Side-chain swaps in a minibinder against 2,4-dihydroxyhept-2-ene-1,7-dioic acid aldolase

The target is 2,4-dihydroxyhept-2-ene-1,7-dioic acid aldolase from Pseudomonadota.

Target sequence: MTTQTLTATSIANIRTEKARGYLIQLCKHFAHKIDATFADNKGRIAFGAGVCELNAEDENILIAQVSTANETQLTTLEDVVERHLKRFALKEELSVQWVRD

Starting binder sequence: GILSKKEIFEIIEKRLKELGIELNKEILKKELEDENNEVLKDIEENEDFLFGIVFHPIVYKDDADFFQGGPETERYEKASKEIVEEIVKVANQ

Here is the predicted structure of the unmutated complex.
């Protein structure tokens, strides 16, 4: 059993009409190699450096929360999640603003 | 337009072969089966989903491309976008 303290947290509230679609795409992409699941309008991706939790209960807002052991890892994970979201968003330019604390 | 899973698979397979890009067919089949109802209902409305369906099976084998965007990522991304555009065009005929 591995215990990891994830004290660094960042949240992005991303306005999009395709919130559920991007949630599913992110989870399916990473599920090919790591523990990534989704159910209903929530998703969770267990990166080695931390966890990304996704919420699309509001169909017009994708909430992405990233938690890691330190701020250096947090910056890395924010970048990984953001880059993939923007890659999948073929028809729109997503505004991703990460808020720490 | 409407296309079957088989028609979408064949377009993807043919174009990737023409571009010299290796395709993991087992991943592609799984992706199409898992999401066939949404994409098959309206391909144009689901272009973002379709991009992922094409992209995942070709980046799968290279961890750098898969997790971070490696040396081939731009090539695979461009190919996937072109294939999505072709599928939309065929569906609208």
């Amino acid at each position: 059993m591995t215990t990891q303290t994830l004290t660094a947290t960042s949240i992005a509230n991303i306005r999009t009409e395709k919130a559920r679609g991007y949630l599913i795409q992110l989870c399916k992409h990473f599920a090919h190699k790591i523990d990534a699941t989704f159910a209903d309008n929530k998703g969770r991706i267990a990166f080695g450096a931390g966890v990304c939790e996704l919420n699309a209960e509001d169909e017009n807002i994708l909430i992405a929360q990233v938690s890691t052991a330190n701020e250096t890892q947090l910056t890395t994970l924010e970048d990984v999640v953001e880059r993939h979201l923007k890659r999948f968003a073929l028809k729109e330019e997503l505004s991703v603003q990460w808020v720490r604390d | 337009g409407i296309l079957s899973k088989k028609e979408i698979f064949e377009i993807i397979e043919k174009r990737l072969k023409e571009l010299g890009i290796e395709l993991n067919k087992e991943i592609l089949k799984k992706e199409l089966e898992d999401e066939n109802n949404e994409v098959l209902k309206d391909i144009e409305e689901n272009e973002d989903f379709l991009f992922g369906i094409v992209f995942h099976p070709i980046v799968y084998k290279d961890d750098a491309d898969f997790f971070q965007g490696g040396p081939e990522t731009e090539r695979y991304e461009k190919a996937s976008k072109e294939i999505v555009e072709e599928i939309v065009k065929v569906a609208n005929q």

All structures and binding outcomes below are computed predictions, and none has been measured.

Candidate 1. The starting binder is the first baseline. E47K and F51E alter its fourth helix, where Glu47 forms a salt bridge with target Lys91 and Phe51 rests against target Arg87, Phe88 and Leu90. Predicted affinity falls, and the binder cannot be placed reliably. Either swap could be responsible, since one sets a positive charge beside a lysine and the other brings a carboxylate to a largely nonpolar patch.

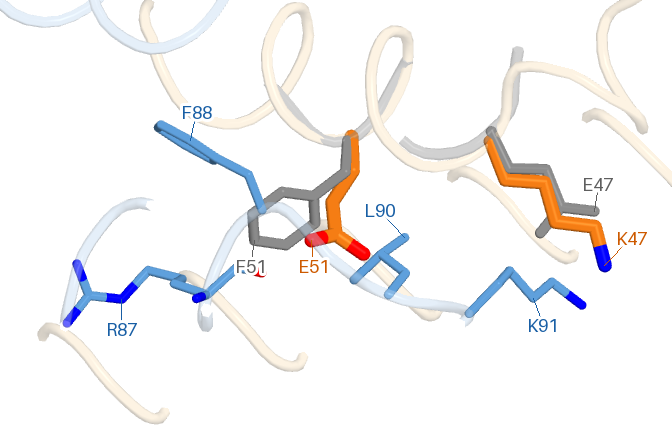
F51E and E47K overlaid on the baseline pose near target Arg87, Phe88, Leu90 and Lys91, with old side chains gray, new ones orange and target residues blue. Dashes in these pictures mark polar contacts in a single prediction; the text follows the consensus of the predictions, so the two can differ.

Candidate 2. E31L removes a second-helix hydrogen bond to target His32, and D63E lengthens the fifth-helix acid paired with target Lys33. The pair is predicted to destabilize the complex, and no dependable pose emerges. Leucine's side chain cannot hydrogen bond, while glutamate keeps the charge but may position it poorly.

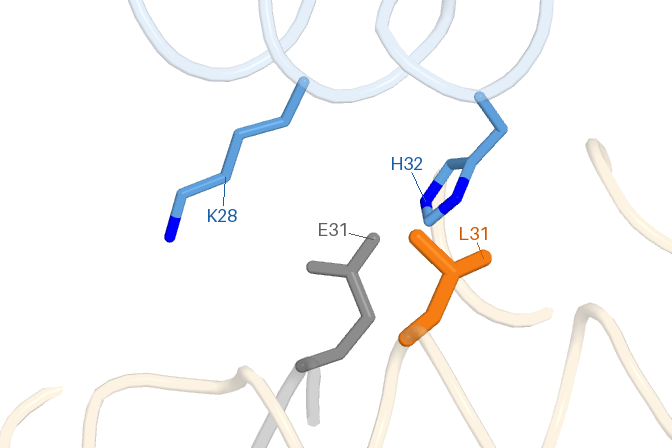
E31L beside target Lys28 and His32.

Candidate 3. The swaps are Y60L and K81R. Tyr60 lies against target His32 and bonds through its backbone to target Lys33, while Lys81, in the sixth helix, leans on target Leu90. Predicted affinity is essentially unchanged, and the baseline stays. Leu60 keeps both interactions and adds packing with Lys33, and Arg81 still meets Leu90, although binder Ile27 leaves His32. Neither original side chain appears uniquely suited to its job.

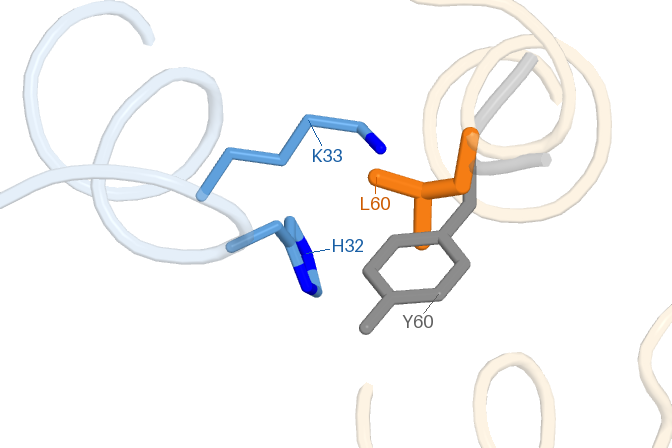
Y60L beside target His32 and Lys33.

Candidate 4. D48Y is combined with E77K. Asp48, in the fourth helix, pairs with target Lys18, hydrogen bonds to target Tyr22, Gln25 and the Leu90 backbone, and also touches target Ala89. Glu77, in the sixth helix, forms a salt bridge with target Arg87. This candidate is expected to be a weaker binder, and its placement is uncertain. Tyrosine may crowd an enclosed site, and Lys77 would face a like charge.

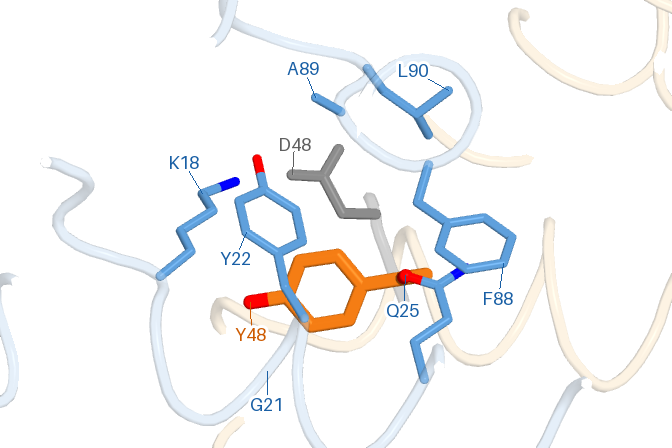
D48Y among target Lys18, Tyr22, Gln25, Phe88 and Leu90.

Candidate 5. D48K reverses the charge facing target Lys18. F66T removes a fifth-helix ring that sits among target His29, Phe30, His32 and Lys33, at a position whose backbone bonds to target His29 and His84. Predicted affinity is lower, with no trustworthy model of the complex. Repulsion from Lys18 is plausible, as is a gap left by the small threonine.

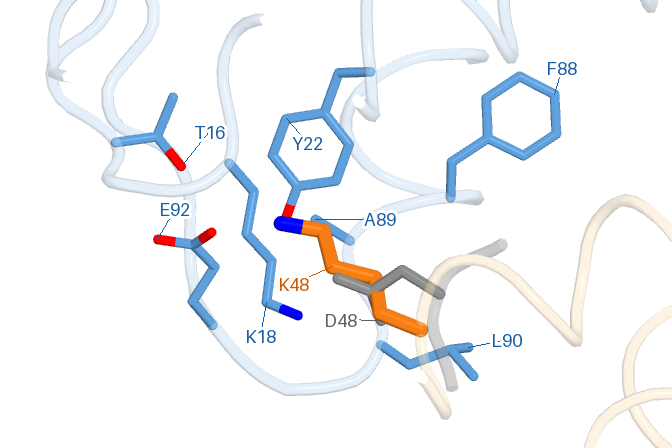
D48K overlaid on the baseline pose near target Lys18, Tyr22, Phe88 and Glu92.

Candidate 6. E47Y and D48V replace the neighboring acids that pair with target Lys91 and Lys18, respectively. Together they are predicted to destabilize the complex, and the pose is unresolved. Neither replacement can form a salt bridge, and valine also lacks a polar group for the hydrogen-bonding partners around position 48.

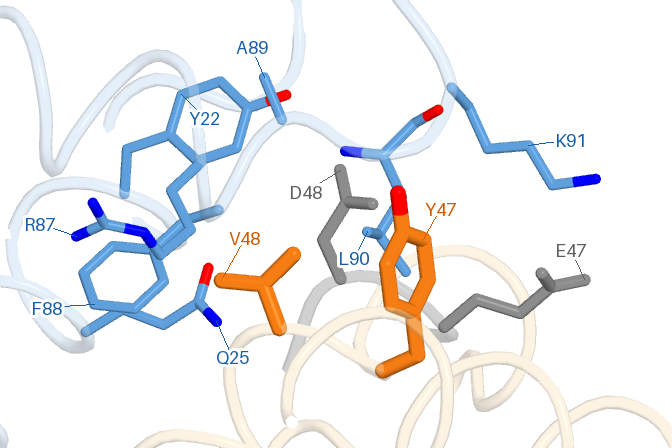
D48V and E47Y overlaid on the baseline pose near target Tyr22, Gln25, Leu90 and Lys91.

Candidate 7. D34I removes the second-helix salt bridge to target Lys28, and E47Q neutralizes the partner of target Lys91. Predicted affinity drops, and the modelled placement is unreliable. Glutamine has nearly the shape of glutamate, so charge may matter at position 47, but the loss of Asp34 is an equally possible cause.

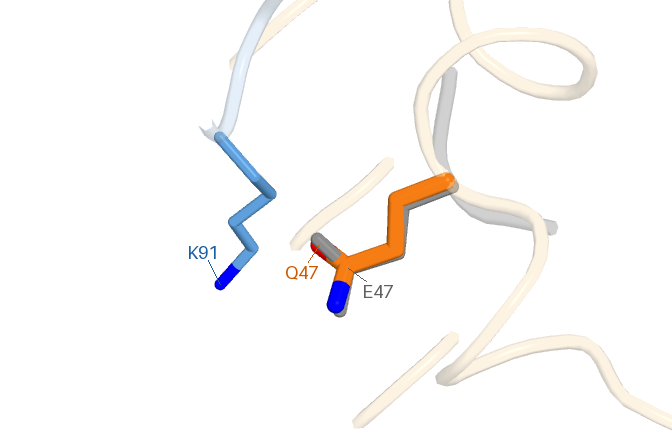
E47Q overlaid on the baseline pose beside target Lys91.

Candidate 8. E31Q turns the acid bonded to target His32 into an amide, and F51V shrinks the side chain covering target Arg87, Phe88 and Leu90. A weaker binder is expected, with no well-defined pose. Glutamine can still hydrogen bond but has no charge, and valine is probably too short to span the three residues that the ring covers.

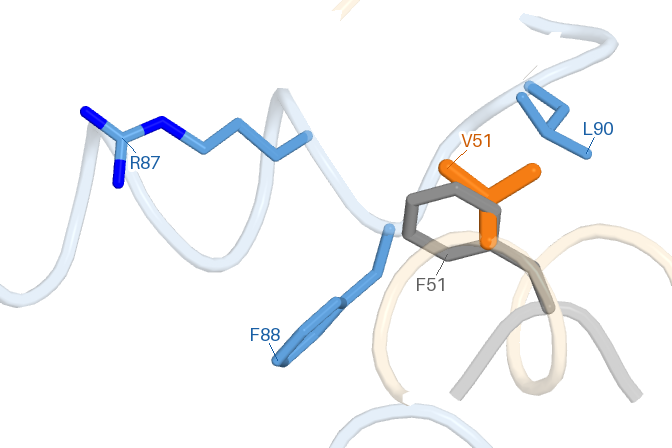
F51V facing target Arg87, Phe88 and Leu90.

Candidate 9. V59L enlarges a fourth-helix residue that only grazes target His29. F67K replaces a fifth-helix ring nestled against target Phe30, Lys33 and Ile34. The swaps are predicted to destabilize the complex, leaving the binding mode in doubt. Lysine would bring a charge into a hydrophobic patch next to another lysine, and extra bulk at position 59 may also contribute.

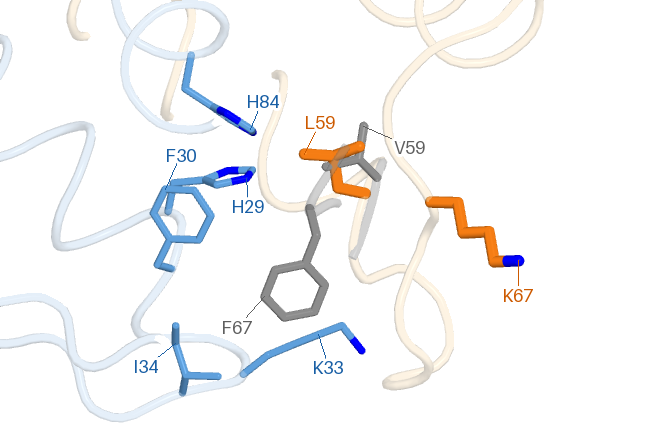
F67K and V59L overlaid on the baseline pose near target His29, Phe30, Lys33 and Ile34.

Candidate 10. G52R adds a side chain in the fourth helix, where glycine scarcely reaches target Gln25. Q68G removes one from a loop residue whose backbone bonds to target Arg83. Predicted affinity rises, and this candidate becomes the baseline. Arg52 hydrogen bonds to Gln25 and lies along target Gln25, Lys28 and His29, while Gly68 keeps the backbone bond. Binder Ile27 loses contact with target His32, and binder His56 loses its bond to His29. Arginine may fill enough empty space to offset its nearness to the positive Lys28, and glycine may let the loop settle, but their effects are not separated.

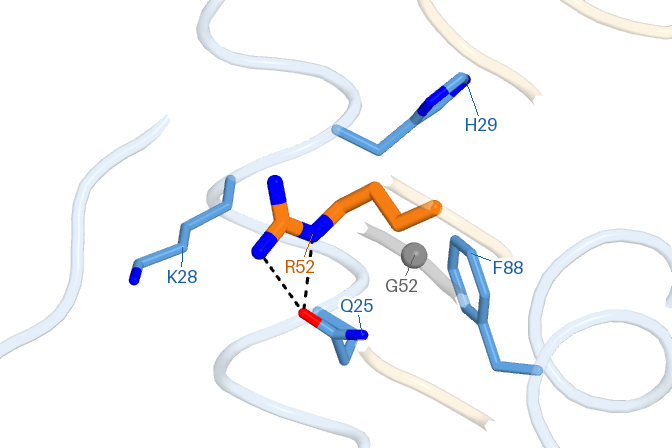
G52R among target Gln25, Lys28, His29 and Phe88.

Candidate 11. D48S and H56T shorten two fourth-helix side chains. In the current baseline, Asp48 pairs with target Lys18, touches target Phe88 and bonds through its backbone to target Gln25, while His56 bonds to and rests on target His32. The pair is predicted to stabilize the complex and is carried forward. Ser48 gives up the salt bridge but hydrogen bonds to Gln25 and the Phe88 backbone. Thr56 bonds to target His29 and touches both histidines. Binder Arg52 now reaches Phe88 and binder Ile27 returns to His32, although binder residues 60 and 66 each lose a backbone bond. Small hydroxyl side chains may let this helix seat more closely.

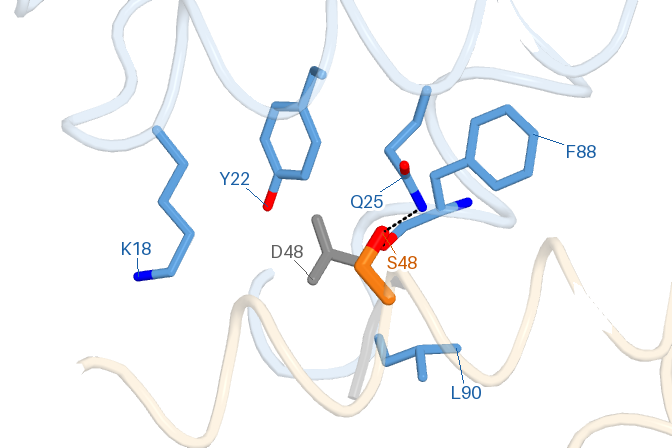
D48S among target Lys18, Tyr22, Gln25, Phe88 and Leu90.

Candidate 12. T56H restores histidine where threonine bonds to target His29 and touches target His32. E72L changes a sixth-helix residue with no persistent target contact. Predicted affinity falls sharply. His56 engages only His32, and Leu72 remains off the interface. Despite some new packing by binder Glu47 and Ser48, binder Ile27 leaves His32, binder Phe55 leaves target Arg87, and Ser48 loses a bond to target Gln25. The larger ring probably disturbs the seating of the helix, though Leu72 could act indirectly.

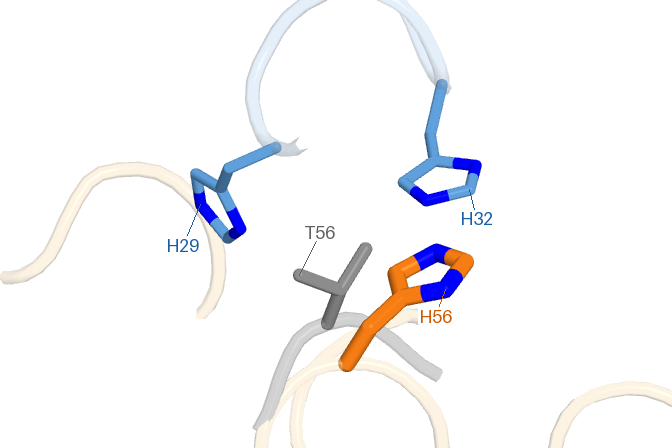
T56H beside target His29 and His32.

Candidate 13. D34A trims an acid that now only brushes target Lys28, and E47L removes the salt bridge to target Lys91. The result is expected to be a much weaker binder, with no credible pose. Because Asp34 contributes little contact here, losing Glu47 is the likelier cause, although that swap is not tested alone.

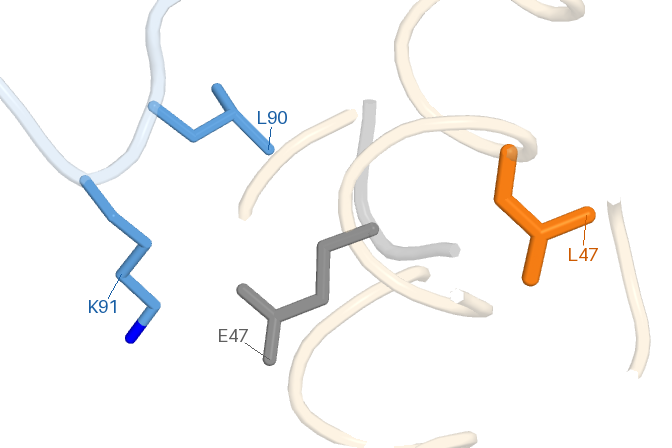
E47L overlaid on the baseline pose near target Leu90 and Lys91.

Candidate 14. N36D alters a loop residue and I53V a fourth-helix residue, neither in sustained contact with the target. Predicted affinity is higher, and both swaps enter the baseline. The new side chains also stay off the interface. Binder Tyr60 gains packing against target His32 and Lys33, while binder Ser48 loses its bonds to target Gln25. The contacts do not clearly explain the gain.

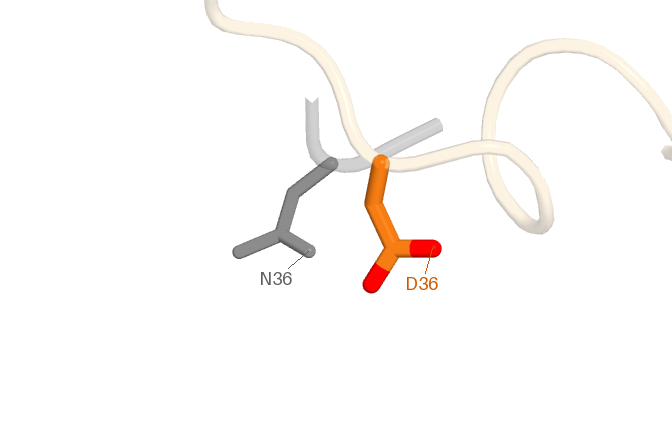
N36D, with no target residue near enough to be drawn.

Candidate 15. V59H replaces the valine at the edge of target His29, and K81L replaces the lysine lying on target Leu90. Predicted affinity is far lower, so neither is kept. His59 makes no lasting target contact, and Leu81 still touches Leu90. These small contact changes leave the size of the loss unexplained.

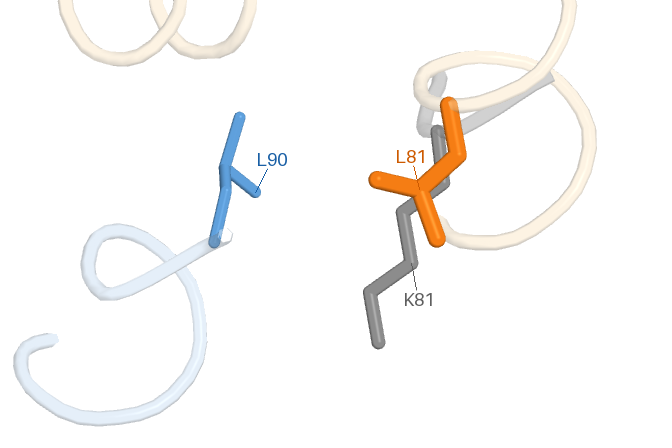
K81L beside target Leu90.

Candidate 16. S48D restores aspartate where serine bonds to the backbone of target Phe88. G68L adds bulk to the loop glycine, whose backbone now bonds to target Arg83 and Arg87. The swaps are predicted to destabilize the complex severely. Asp48 regains the salt bridge to target Lys18 but lacks the bond to Phe88, and Leu68 loses both arginine bonds, retaining only a glancing contact with Arg83. Hydrogen bonds involving backbone atoms appear to be worth more here than the recovered ion pair.

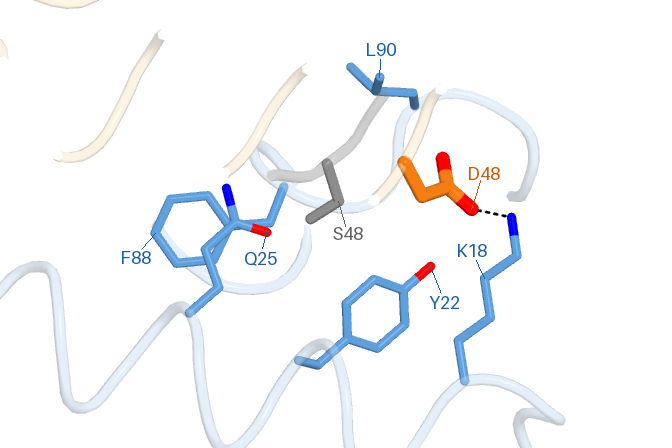
S48D among target Lys18, Tyr22, Gln25, Phe88 and Leu90.

Candidate 17. E31D shortens the acid that bonds to and lies against target His32. E35L changes a loop residue that pairs with target Lys28 in the starting design but has no regular partner now. Predicted affinity holds about level, and the baseline is retained. Asp31 preserves both interactions with His32, Leu35 stays clear of the target, and binder Phe49 gains contact with target Gly21 and Gln25. A carboxylate of either length seems to serve at position 31.

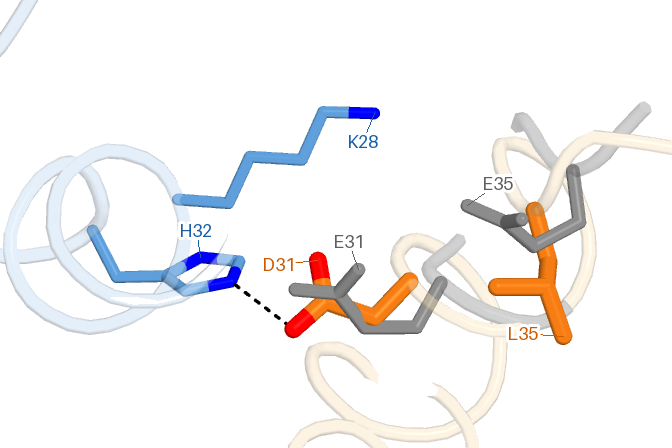
E31D and E35L near target Lys28 and His32.

The best design overall is candidate 14, which carries N36D, D48S, G52R, I53V, H56T and Q68G. Its interface is modelled with confidence, and its predicted affinity is far higher than that of the starting binder.

Final binder sequence: GILSKKEIFEIIEKRLKELGIELNKEILKKELEDEDNEVLKDIEENESFLFRVVFTPIVYKDDADFFGGGPETERYEKASKEIVEEIVKVANQ

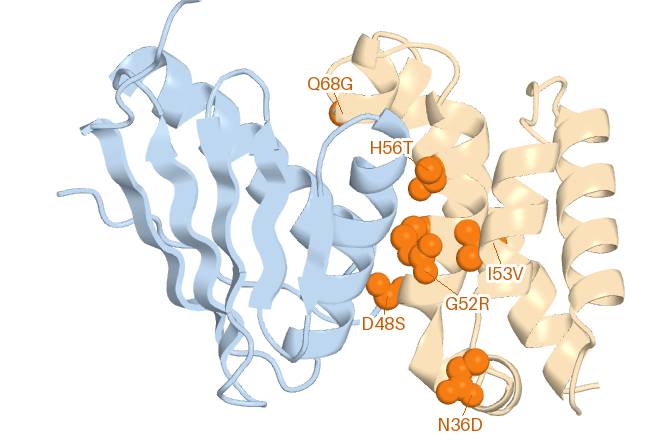
The final complex, with the target pale blue, the binder pale orange and side chains that differ from the start shown as orange spheres.

Because every candidate carries two swaps, preferences at single positions are inferences. The predictions favor an aromatic core: binder Phe51 on target Arg87, Phe88 and Leu90, Phe55 on target His29 and Arg87, Phe66 among target His29, Phe30, His32 and Lys33, and Phe67 on target Phe30, Ile34 and Phe47. Around it, they favor acids at binder positions 31, 47, 63 and 77, facing target His32, Lys91, Lys33 and Arg87, respectively.

Close fit also appears to matter. The favored binder has small hydroxyl residues at 48 and 56, bonded to the target's Phe88 backbone and His29, a long arginine at 52 along target Gln25, and glycine at 68, whose backbone meets target Arg83 and Arg87. Asp36 and Val53 accompany a predicted gain without touching the target. Tyrosine or leucine seems acceptable at binder position 60, and lysine or arginine at 81. The predictions argue against shrinking or charging binder Phe51, Phe66 or Phe67, removing the negative charge at 31, 47 or 77, and adding bulk at 48, 56, 59 or 68.